# Mutations in a minibinder against a Methanobacteriaceae HEPN domain-containing protein

Target, the HEPN domain-containing protein (possibly a single domain of it): MDEVTALFNKAKNKLKNSKVLYEHGGYGDSVTLSYYAMFLSAKTLLIKRKCKFGKTHQNLIKEFSRVYVHEDTFDYNIYKYLASTQYLREEVDYNPIDRIDERIAKQKINQAEKFIKESEKFI

Starting minibinder: NLTVDDAFNLHHRIGQMELEDLEAGFSRLERMLDELDERGVPSEEQIDIAFLRHEIRKGRRELAEAQQ

Co-folded model of the target and the binder:
């Protein structure tokens, strides 16, 4: 199994585990795993095109936007889910008493599903 | 009727604007976000508005640095 396939399978597994946590009331952790599903999908697409990217999440997402979104290849309306969810994740890390509820967790699962589906067009 | 998706679409177009048009774009987006806040939006959309306001601040900082 090559690196692209292995990493994309890892992204799908994060989404699967996000749903499990959601079903058990772990809404904050569910959002975190939904984020990683989208982030690893974006990373997979960059690796597939042999793109170089910085080590931080922010630099990777910036390069993904430059390579896939600004050239109108990847749907911006799907890309925005990764960007806004990274922002949400940083808010939770900075303020650990943050209020992630069921509605937000469900929304992020749906967004991660759409992100993975859009990513499949490029695998 | 103005939606959070409309604000995201403007944010995307701002990323494609020429340097001289960026501040007008940021101001227009900011007015959209103000209108959405005045109307009141669900908590999940409040997070998206906060994200977009953060992006405006970042974009304005980058614009100021580019003009030095």
């Amino acid at each position: 199994m090559d690196e692209v396939t292995a990493l994309f399978n890892k992204a799908k597994n994060k989404l699967k585990n996000s749903k499990v946590l959601y079903e058990h009331g772990g809404y904050g952790d569910s959002v975190t795993l939904s984020y990683y599903a989208m982030f690893l999908s974006a990373k997979t697409l960059l690796i597939k095109r042999k793109c170089k990217f910085g080590k931080t999440h922010q630099n990777l997402i910036k390069e993904f936007s430059r390579v896939y979104v600004h050239e109108d290849t990847f749907d911006y309306n799907i890309y925005k889910y990764l960007a806004s969810t990274q922002y949400l994740r940083e808010e939770v890390d900075y303020n650990p008493i943050d209020r992630i509820d069921e509605r937000i967790a469900k929304q992020k699962i749906n967004q991660a599903e759409k992100f993975i589906k859009e990513s499949e067009k490029f695998i | 009727n103005l939606t959070v998706d409309d604000a995201f679409n403007l944010h995307h177009r701002i990323g494609q604007m020429e340097l001289e048009d960026l501040e007008a774009g940021f101001s227009r987006l900011e007015r959209m976000l103000d209108e959405l806040d005045e109307r009141g939006v669900p908590s999940e959309e409040q997070i998206d508005i906060a994200f977009l306001r953060h992006e405006i601040r970042k974009g304005r900082r980058e614009l100021a640095e580019a003009q030095q």

All structures and binding effects described here are inferred by computation rather than observed in experiments.

## 1. H12Y

Put simply, H12Y is predicted to make the binder stick to the target much less tightly. H12, in the binder's first helix, rests against target Y76. With the larger tyrosine there, the complex cannot be modeled reliably, so no particular contact explains the loss. The starting design remains the parent sequence.

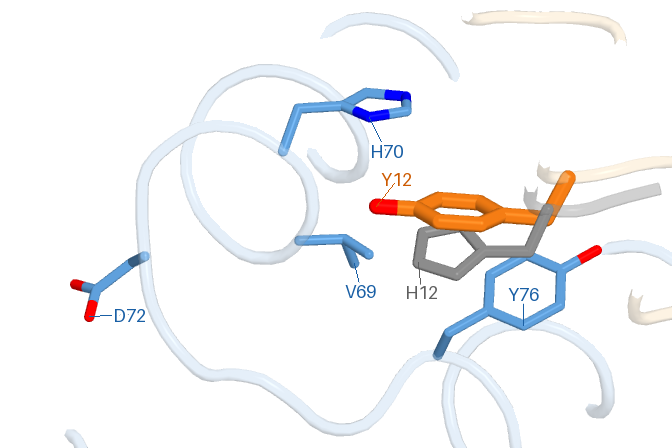
H12Y beside target V69, H70, D72 and Y76, with the old side chain gray, the new one orange and target residues blue. In every panel, a dashed line is a polar contact in that particular model; the text counts only contacts that most of the models share.

## 2. F8M + P42V

If the binder undergoes F8M + P42V, its complex is expected to form far less readily. Binder F8, in helix 1, lies against target K80 and has a backbone-mediated hydrogen bond with Y76, while loop residue P42 makes no lasting contact. The candidate's placement is uncertain. Losing either the aromatic ring or the loop-stiffening proline could be responsible, and both mutations are dropped.

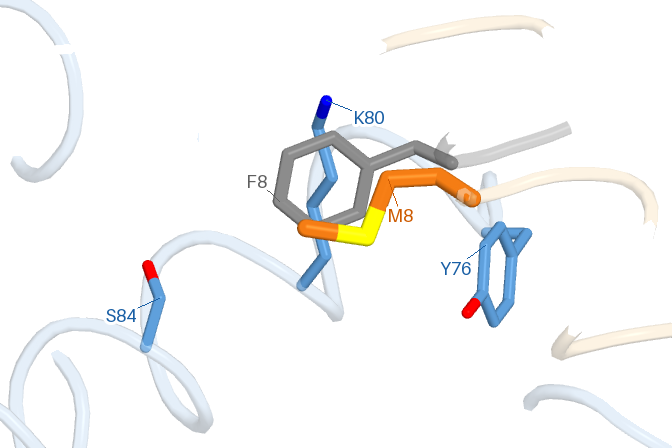
F8M with target Y76, K80 and S84.

## 3. D5E + F8Y

Modeling suggests that, upon D5E + F8Y, the binder gains affinity. Y8 keeps both interactions of phenylalanine and also leans on target Y76. E5, also in helix 1, loses the salt bridge that aspartate made with target K80. The added aromatic contact is a plausible source of the gain, although neither mutation is tested alone. This candidate becomes the parent sequence.

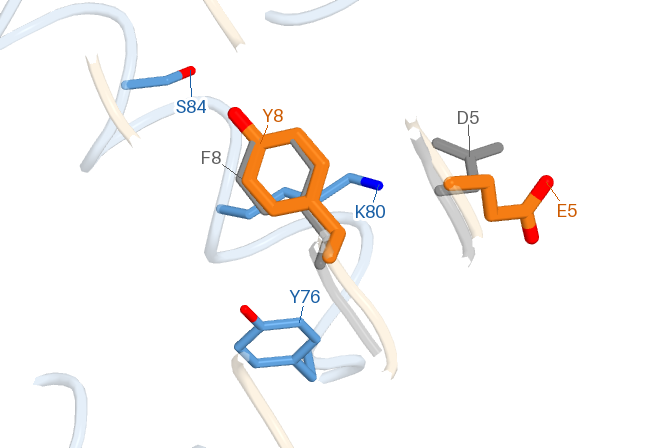
F8Y and D5E with target Y76, K80 and S84.

## 4. P42G + E44A + F51S

With P42G + E44A + F51S, the modeled binder holds the target far less firmly. In the parent's helix 3, E44 forms a salt bridge with target R103 and touches Q107, while F51 covers A83, S84 and Y87. P42 only grazes R103. No dependable complex emerges, perhaps because a charge and a large hydrophobic ring are removed together. The parent is kept.

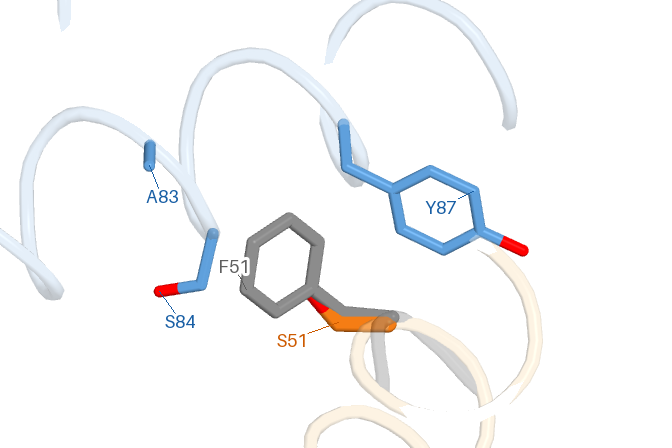
F51S, superimposed on the earlier design's pose, with target A83, S84 and Y87.

## 5. H12Y + Q16K + A50G

The binder next receives H12Y + Q16K + A50G, and the predicted outcome is an improvement in binding. Y12 stays against target Y76 and adds a hydrogen bond to D72. Where Q16 had no regular partner, K16 forms a salt bridge with D72 and a hydrogen bond to the target's H70 backbone. In helix 3, G50 replaces alanine's contact with target Y87 by a backbone hydrogen bond. Binder E62 also gains a salt bridge to target K62, while E44 leaves Q107.

H12Y alone was strongly unfavorable in candidate 1, so its effect appears to depend on the surrounding sequence. All three mutations are carried forward.

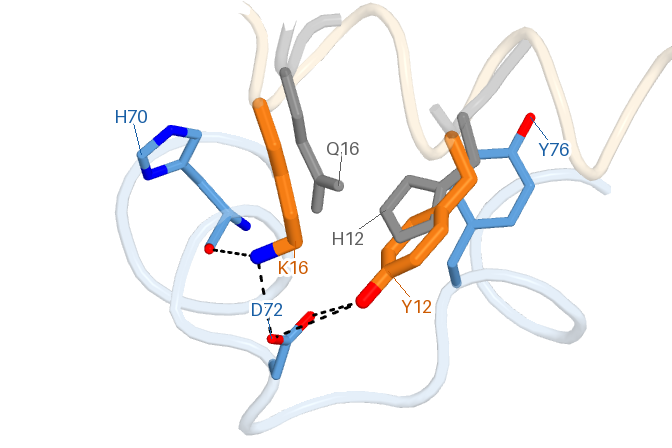
H12Y and Q16K with target H70, D72 and Y76.

## 6. L10V + L19E + K58Q

For L10V + L19E + K58Q, computed binding stays about level. These binder positions, in helices 1, 2 and 3 respectively, have no persistent contact with the target before or after mutation, which fits the neutral result. The parent sequence is unchanged.

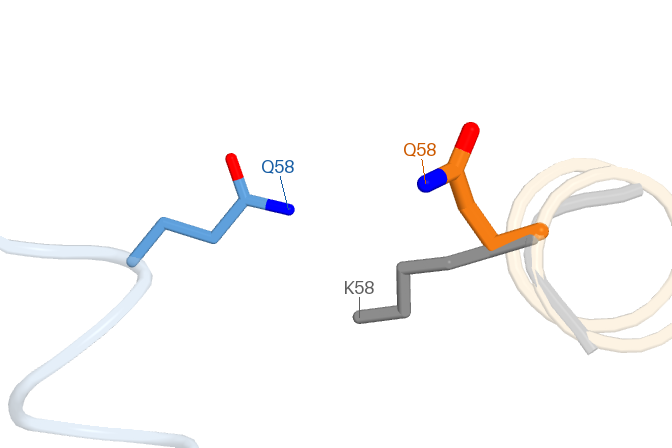
Binder mutation K58Q with the target's own Q58.

## 7. H54R

H54R is predicted to make the binder stick much less tightly. In helix 3, arginine keeps histidine's contact with target Y87 and adds a salt bridge to E90, and binder I47 also reaches Y87. However, binder Y12 and K16 lose their bonds to target D72, and K16 loses the H70 backbone. The local gain seems to be outweighed by these losses in helix 1, and the mutation is not adopted.

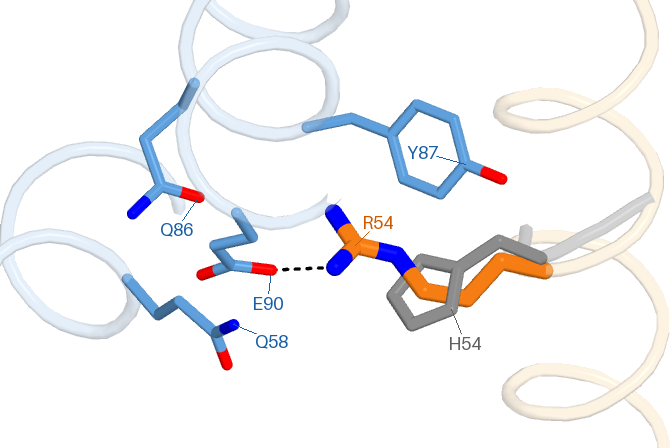
H54R with target Q58, Q86, Y87 and E90.

## 8. Y8E + Y12L + K16M

If the binder undergoes Y8E + Y12L + K16M, the complex is expected to form far less readily. The mutations remove both tyrosine rings resting on target Y76, along with the hydroxyl and positive charge that engage D72. The bound arrangement is unresolved, plausibly because leucine and methionine cannot replace those polar bonds. The parent stays.

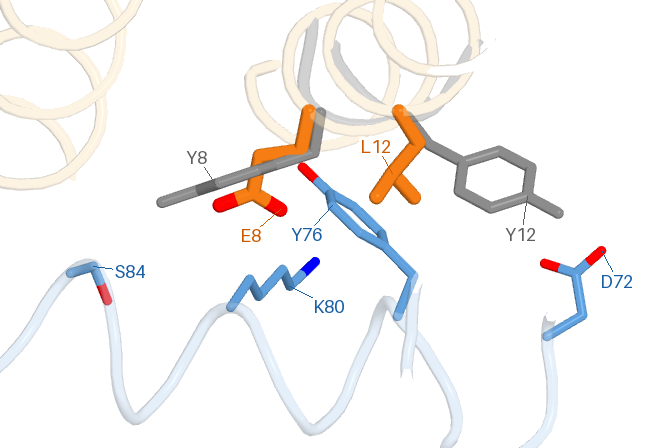
Y8E and Y12L, overlaid on the earlier design's pose, with target D72, Y76, K80 and S84.

## 9. Y8F + E44V + G50P

Modeling indicates a large loss of affinity upon Y8F + E44V + G50P, so the candidate is set aside. Its placement is unreliable. Y8F reverts a ring that lies against target Y76 and K80, and valine cannot replace the E44 salt bridge to target R103. Proline may also distort helix 3 where the G50 backbone bonds to target Y87. These effects cannot be separated.

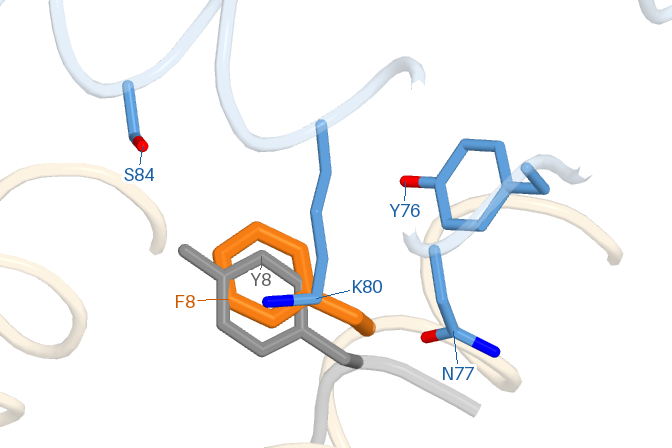
Y8F with target Y76, N77, K80 and S84.

## 10. Y12W + F51Y + H54W

With Y12W + F51Y + H54W, the binder's predicted hold is far weaker. W12 spreads over target V69, H70 and Y76 but lacks tyrosine's hydrogen bond to D72. Y51 keeps the phenylalanine's neighbors, W54 touches target E91 as well as Y87, and E44 gains a backbone-mediated bond with Q107. Meanwhile, binder K16 loses H70 and D72, and binder E62 loses target K62. Extra aromatic surface apparently does not make up for the missing polar bonds, and the parent is retained.

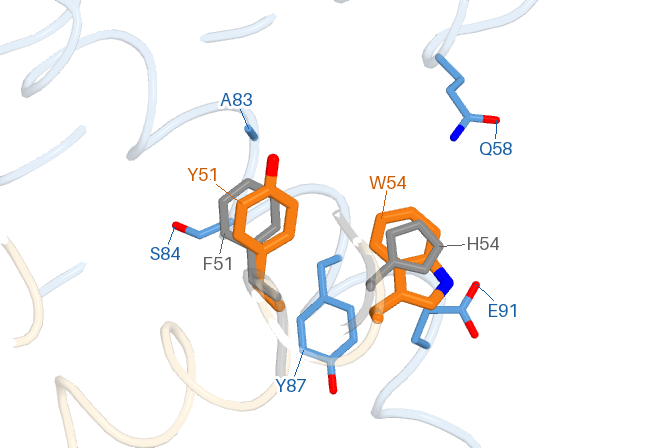
F51Y and H54W with target Q58, A83, S84, Y87 and E91.

## 11. G15H + K16Y + G50V

The next change is G15H + K16Y + G50V, and the computed outcome is a steep decline in binding. In the parent, G15 just brushes target H70, K16 bonds to H70 and D72, and G50 sits by Y87. No convincing complex is obtained. Larger residues may crowd the two glycine sites, and tyrosine cannot form lysine's salt bridge. None of the mutations is kept.

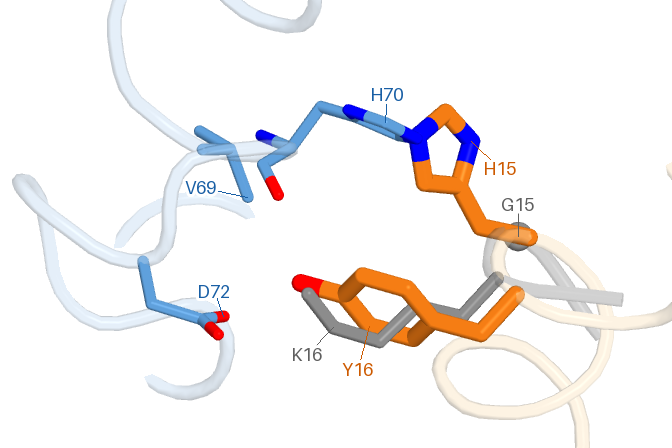
K16Y and G15H, placed on the earlier design's pose, with target V69, H70 and D72.

## 12. E44K + F51I

For E44K + F51I, predicted binding moves sharply downward. Lysine puts a positive charge where E44 paired with target R103, and isoleucine removes the flat ring lying on A83, S84 and Y87. Repulsion or a poorer fit could each contribute, but the model is too uncertain to distinguish them. The parent stands.

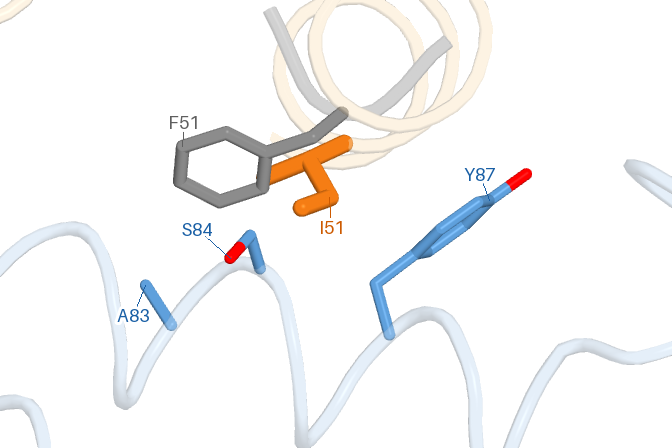
F51I with target A83, S84 and Y87.

## 13. N9R + H11D + Y12F

In short, N9R + H11D + Y12F is predicted to make the binder stick far less tightly. N9 has no regular partner, but H11 hydrogen-bonds to target Y76, and phenylalanine lacks the hydroxyl with which Y12 can reach D72. Disturbing these neighboring bonds may explain the loss, although the candidate gives no trustworthy structure. It is discarded.

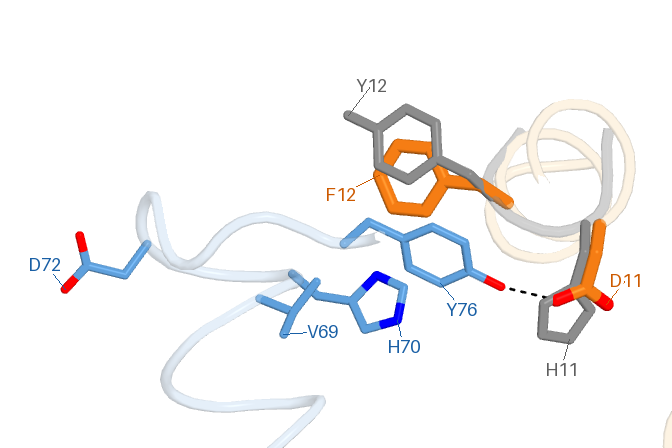
Y12F and H11D with target V69, H70, D72 and Y76.

## 14. E5R + Y12K

If the binder undergoes E5R + Y12K, the complex is expected to form less readily. In the current parent, E5 does form a salt bridge with target K80, whereas R5 only skims N77. K12 stays against target Y76 and makes a salt bridge with D72, but binder K16 loses its bond to the H70 backbone. The new ion pair seems insufficient compensation, and the parent is kept.

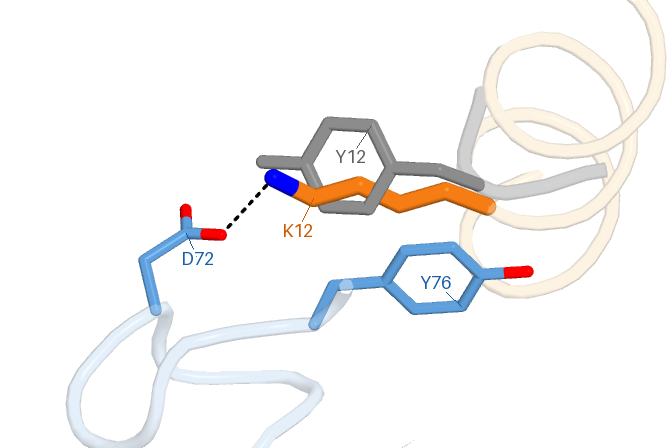
Y12K with target D72 and Y76.

## 15. E44A + E62Y

Modeling suggests that the binder loses much affinity upon E44A + E62Y. Both mutations remove salt bridges from helix 3. A44 gives up target R103 and only grazes Q107, while Y62 loses target K62 and finds no other partner. The bonds from binder Y12 and K16 to target D72, and from K16 to H70, also vanish, suggesting that the two helices depend on each other for positioning. Neither mutation is retained.

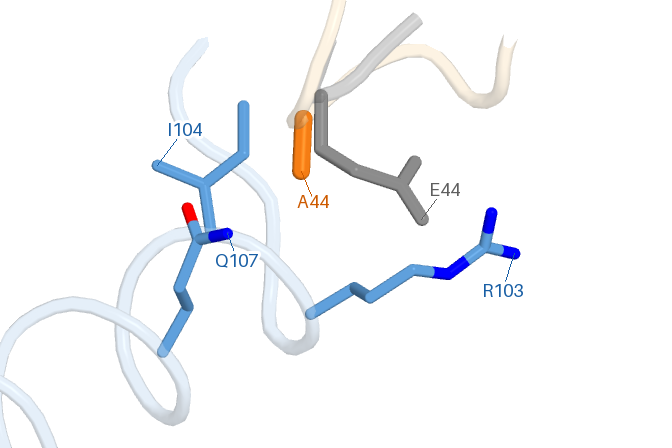
E44A with target R103, I104 and Q107.

## 16. N9Q + P42T + K58Q

With N9Q + P42T + K58Q, the modeled binder holds the target more firmly. Q9, one methylene longer than the unpartnered asparagine, hydrogen-bonds to target N77. Binder positions 42 and 58 have no lasting target contact before or after. The new bond is the most visible explanation, though indirect effects of the other mutations remain possible. This candidate becomes the parent sequence.

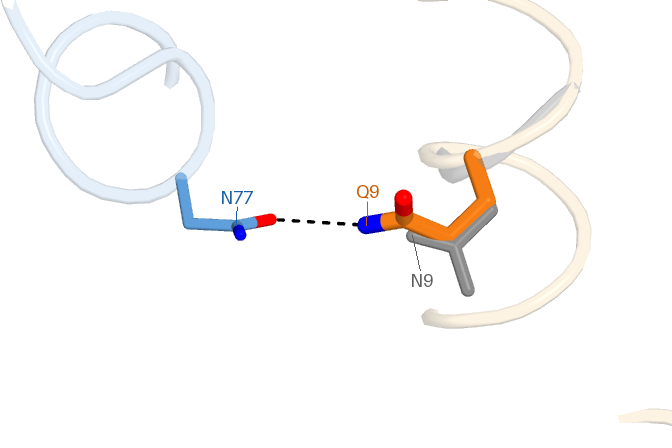
N9Q with target N77.

## 17. H54R

H54R is applied to the new parent, and the predicted outcome is improved binding. As in candidate 7, arginine keeps the contact with target Y87 and forms a salt bridge with E90. Here it also hydrogen-bonds to target Q86, binder Q58 bonds to target Q58, and the helix 1 bonds survive.

The two backgrounds differ only by N9Q + P42T + K58Q. Removing K58, one helical turn away, may relieve charge repulsion with R54, or Q9 may steady helix 1, but neither possibility is isolated. H54R is carried forward.

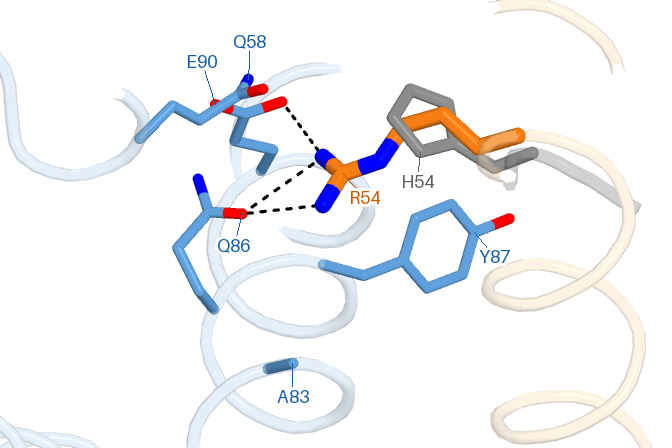
H54R with target Q58, A83, Q86, Y87 and E90.

## 18. E44R

For E44R, computed binding falls steeply. R44 still touches target Q107 but loses both the salt bridge and the close contact with R103, as expected for like charges. In helix 1, Y12 gains contact with target H70, but Y12 and K16 lose their bonds to D72, and G15 loses its backbone-mediated bond with H70. This single mutation supports a preference for negative charge at position 44. The parent is retained.

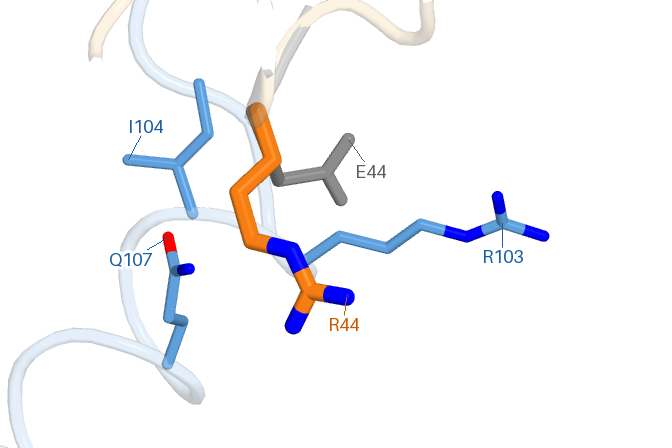
E44R with target R103, I104 and Q107.

## Final design and what the predictions favor

Candidate 17 is the best design overall: NLTVEDAYQLHYRIGKMELEDLEAGFSRLERMLDELDERGVTSEEQIDIGFLRREIRQGRRELAEAQQ

It carries D5E + F8Y + N9Q + H12Y + Q16K + P42T + A50G + H54R + K58Q. Its interface is modeled with confidence, and its predicted binding is far better than that of the starting design.

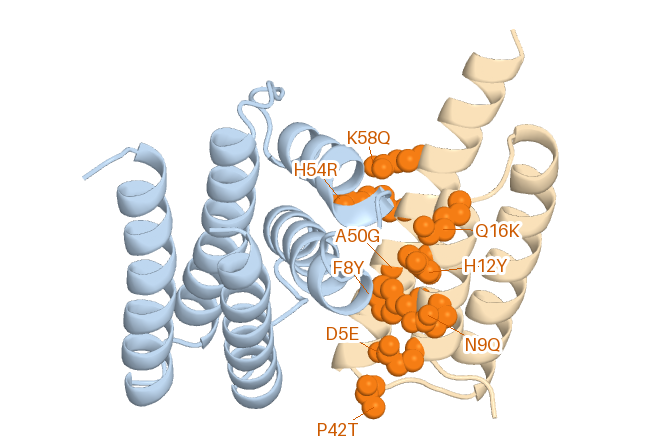
The whole final complex, with the target pale blue, the binder pale orange and side chains that differ from the start as orange spheres.

In binder helix 1, the predictions favor tyrosines at 8 and 12 against target Y76, with H11 hydrogen-bonding to the same residue. Y12 and a positive K16 engage target D72, an acidic E5 pairs with K80, Q9 reaches N77, and the small G15 lies by H70.

In helix 3, they favor hydrophobic I47 against target L88 and I104, and aromatic F51 over A83, S84 and Y87. Acidic residues at 44 and 62 complement target R103 and K62. R54 engages target Q86, Y87 and E90, and binder Q58 bonds to target Q58.

The predictions disfavor removing or reversing the charge at 44. Candidates that replace F51, enlarge G15 or G50, or substitute Y12 or K16 also fare poorly, although each combines several mutations. H12Y and H54R each appear in both a gain and a large loss, so they should not be transferred without regard to context. Above all, the models favor new contacts that leave the existing bonds to target D72 intact.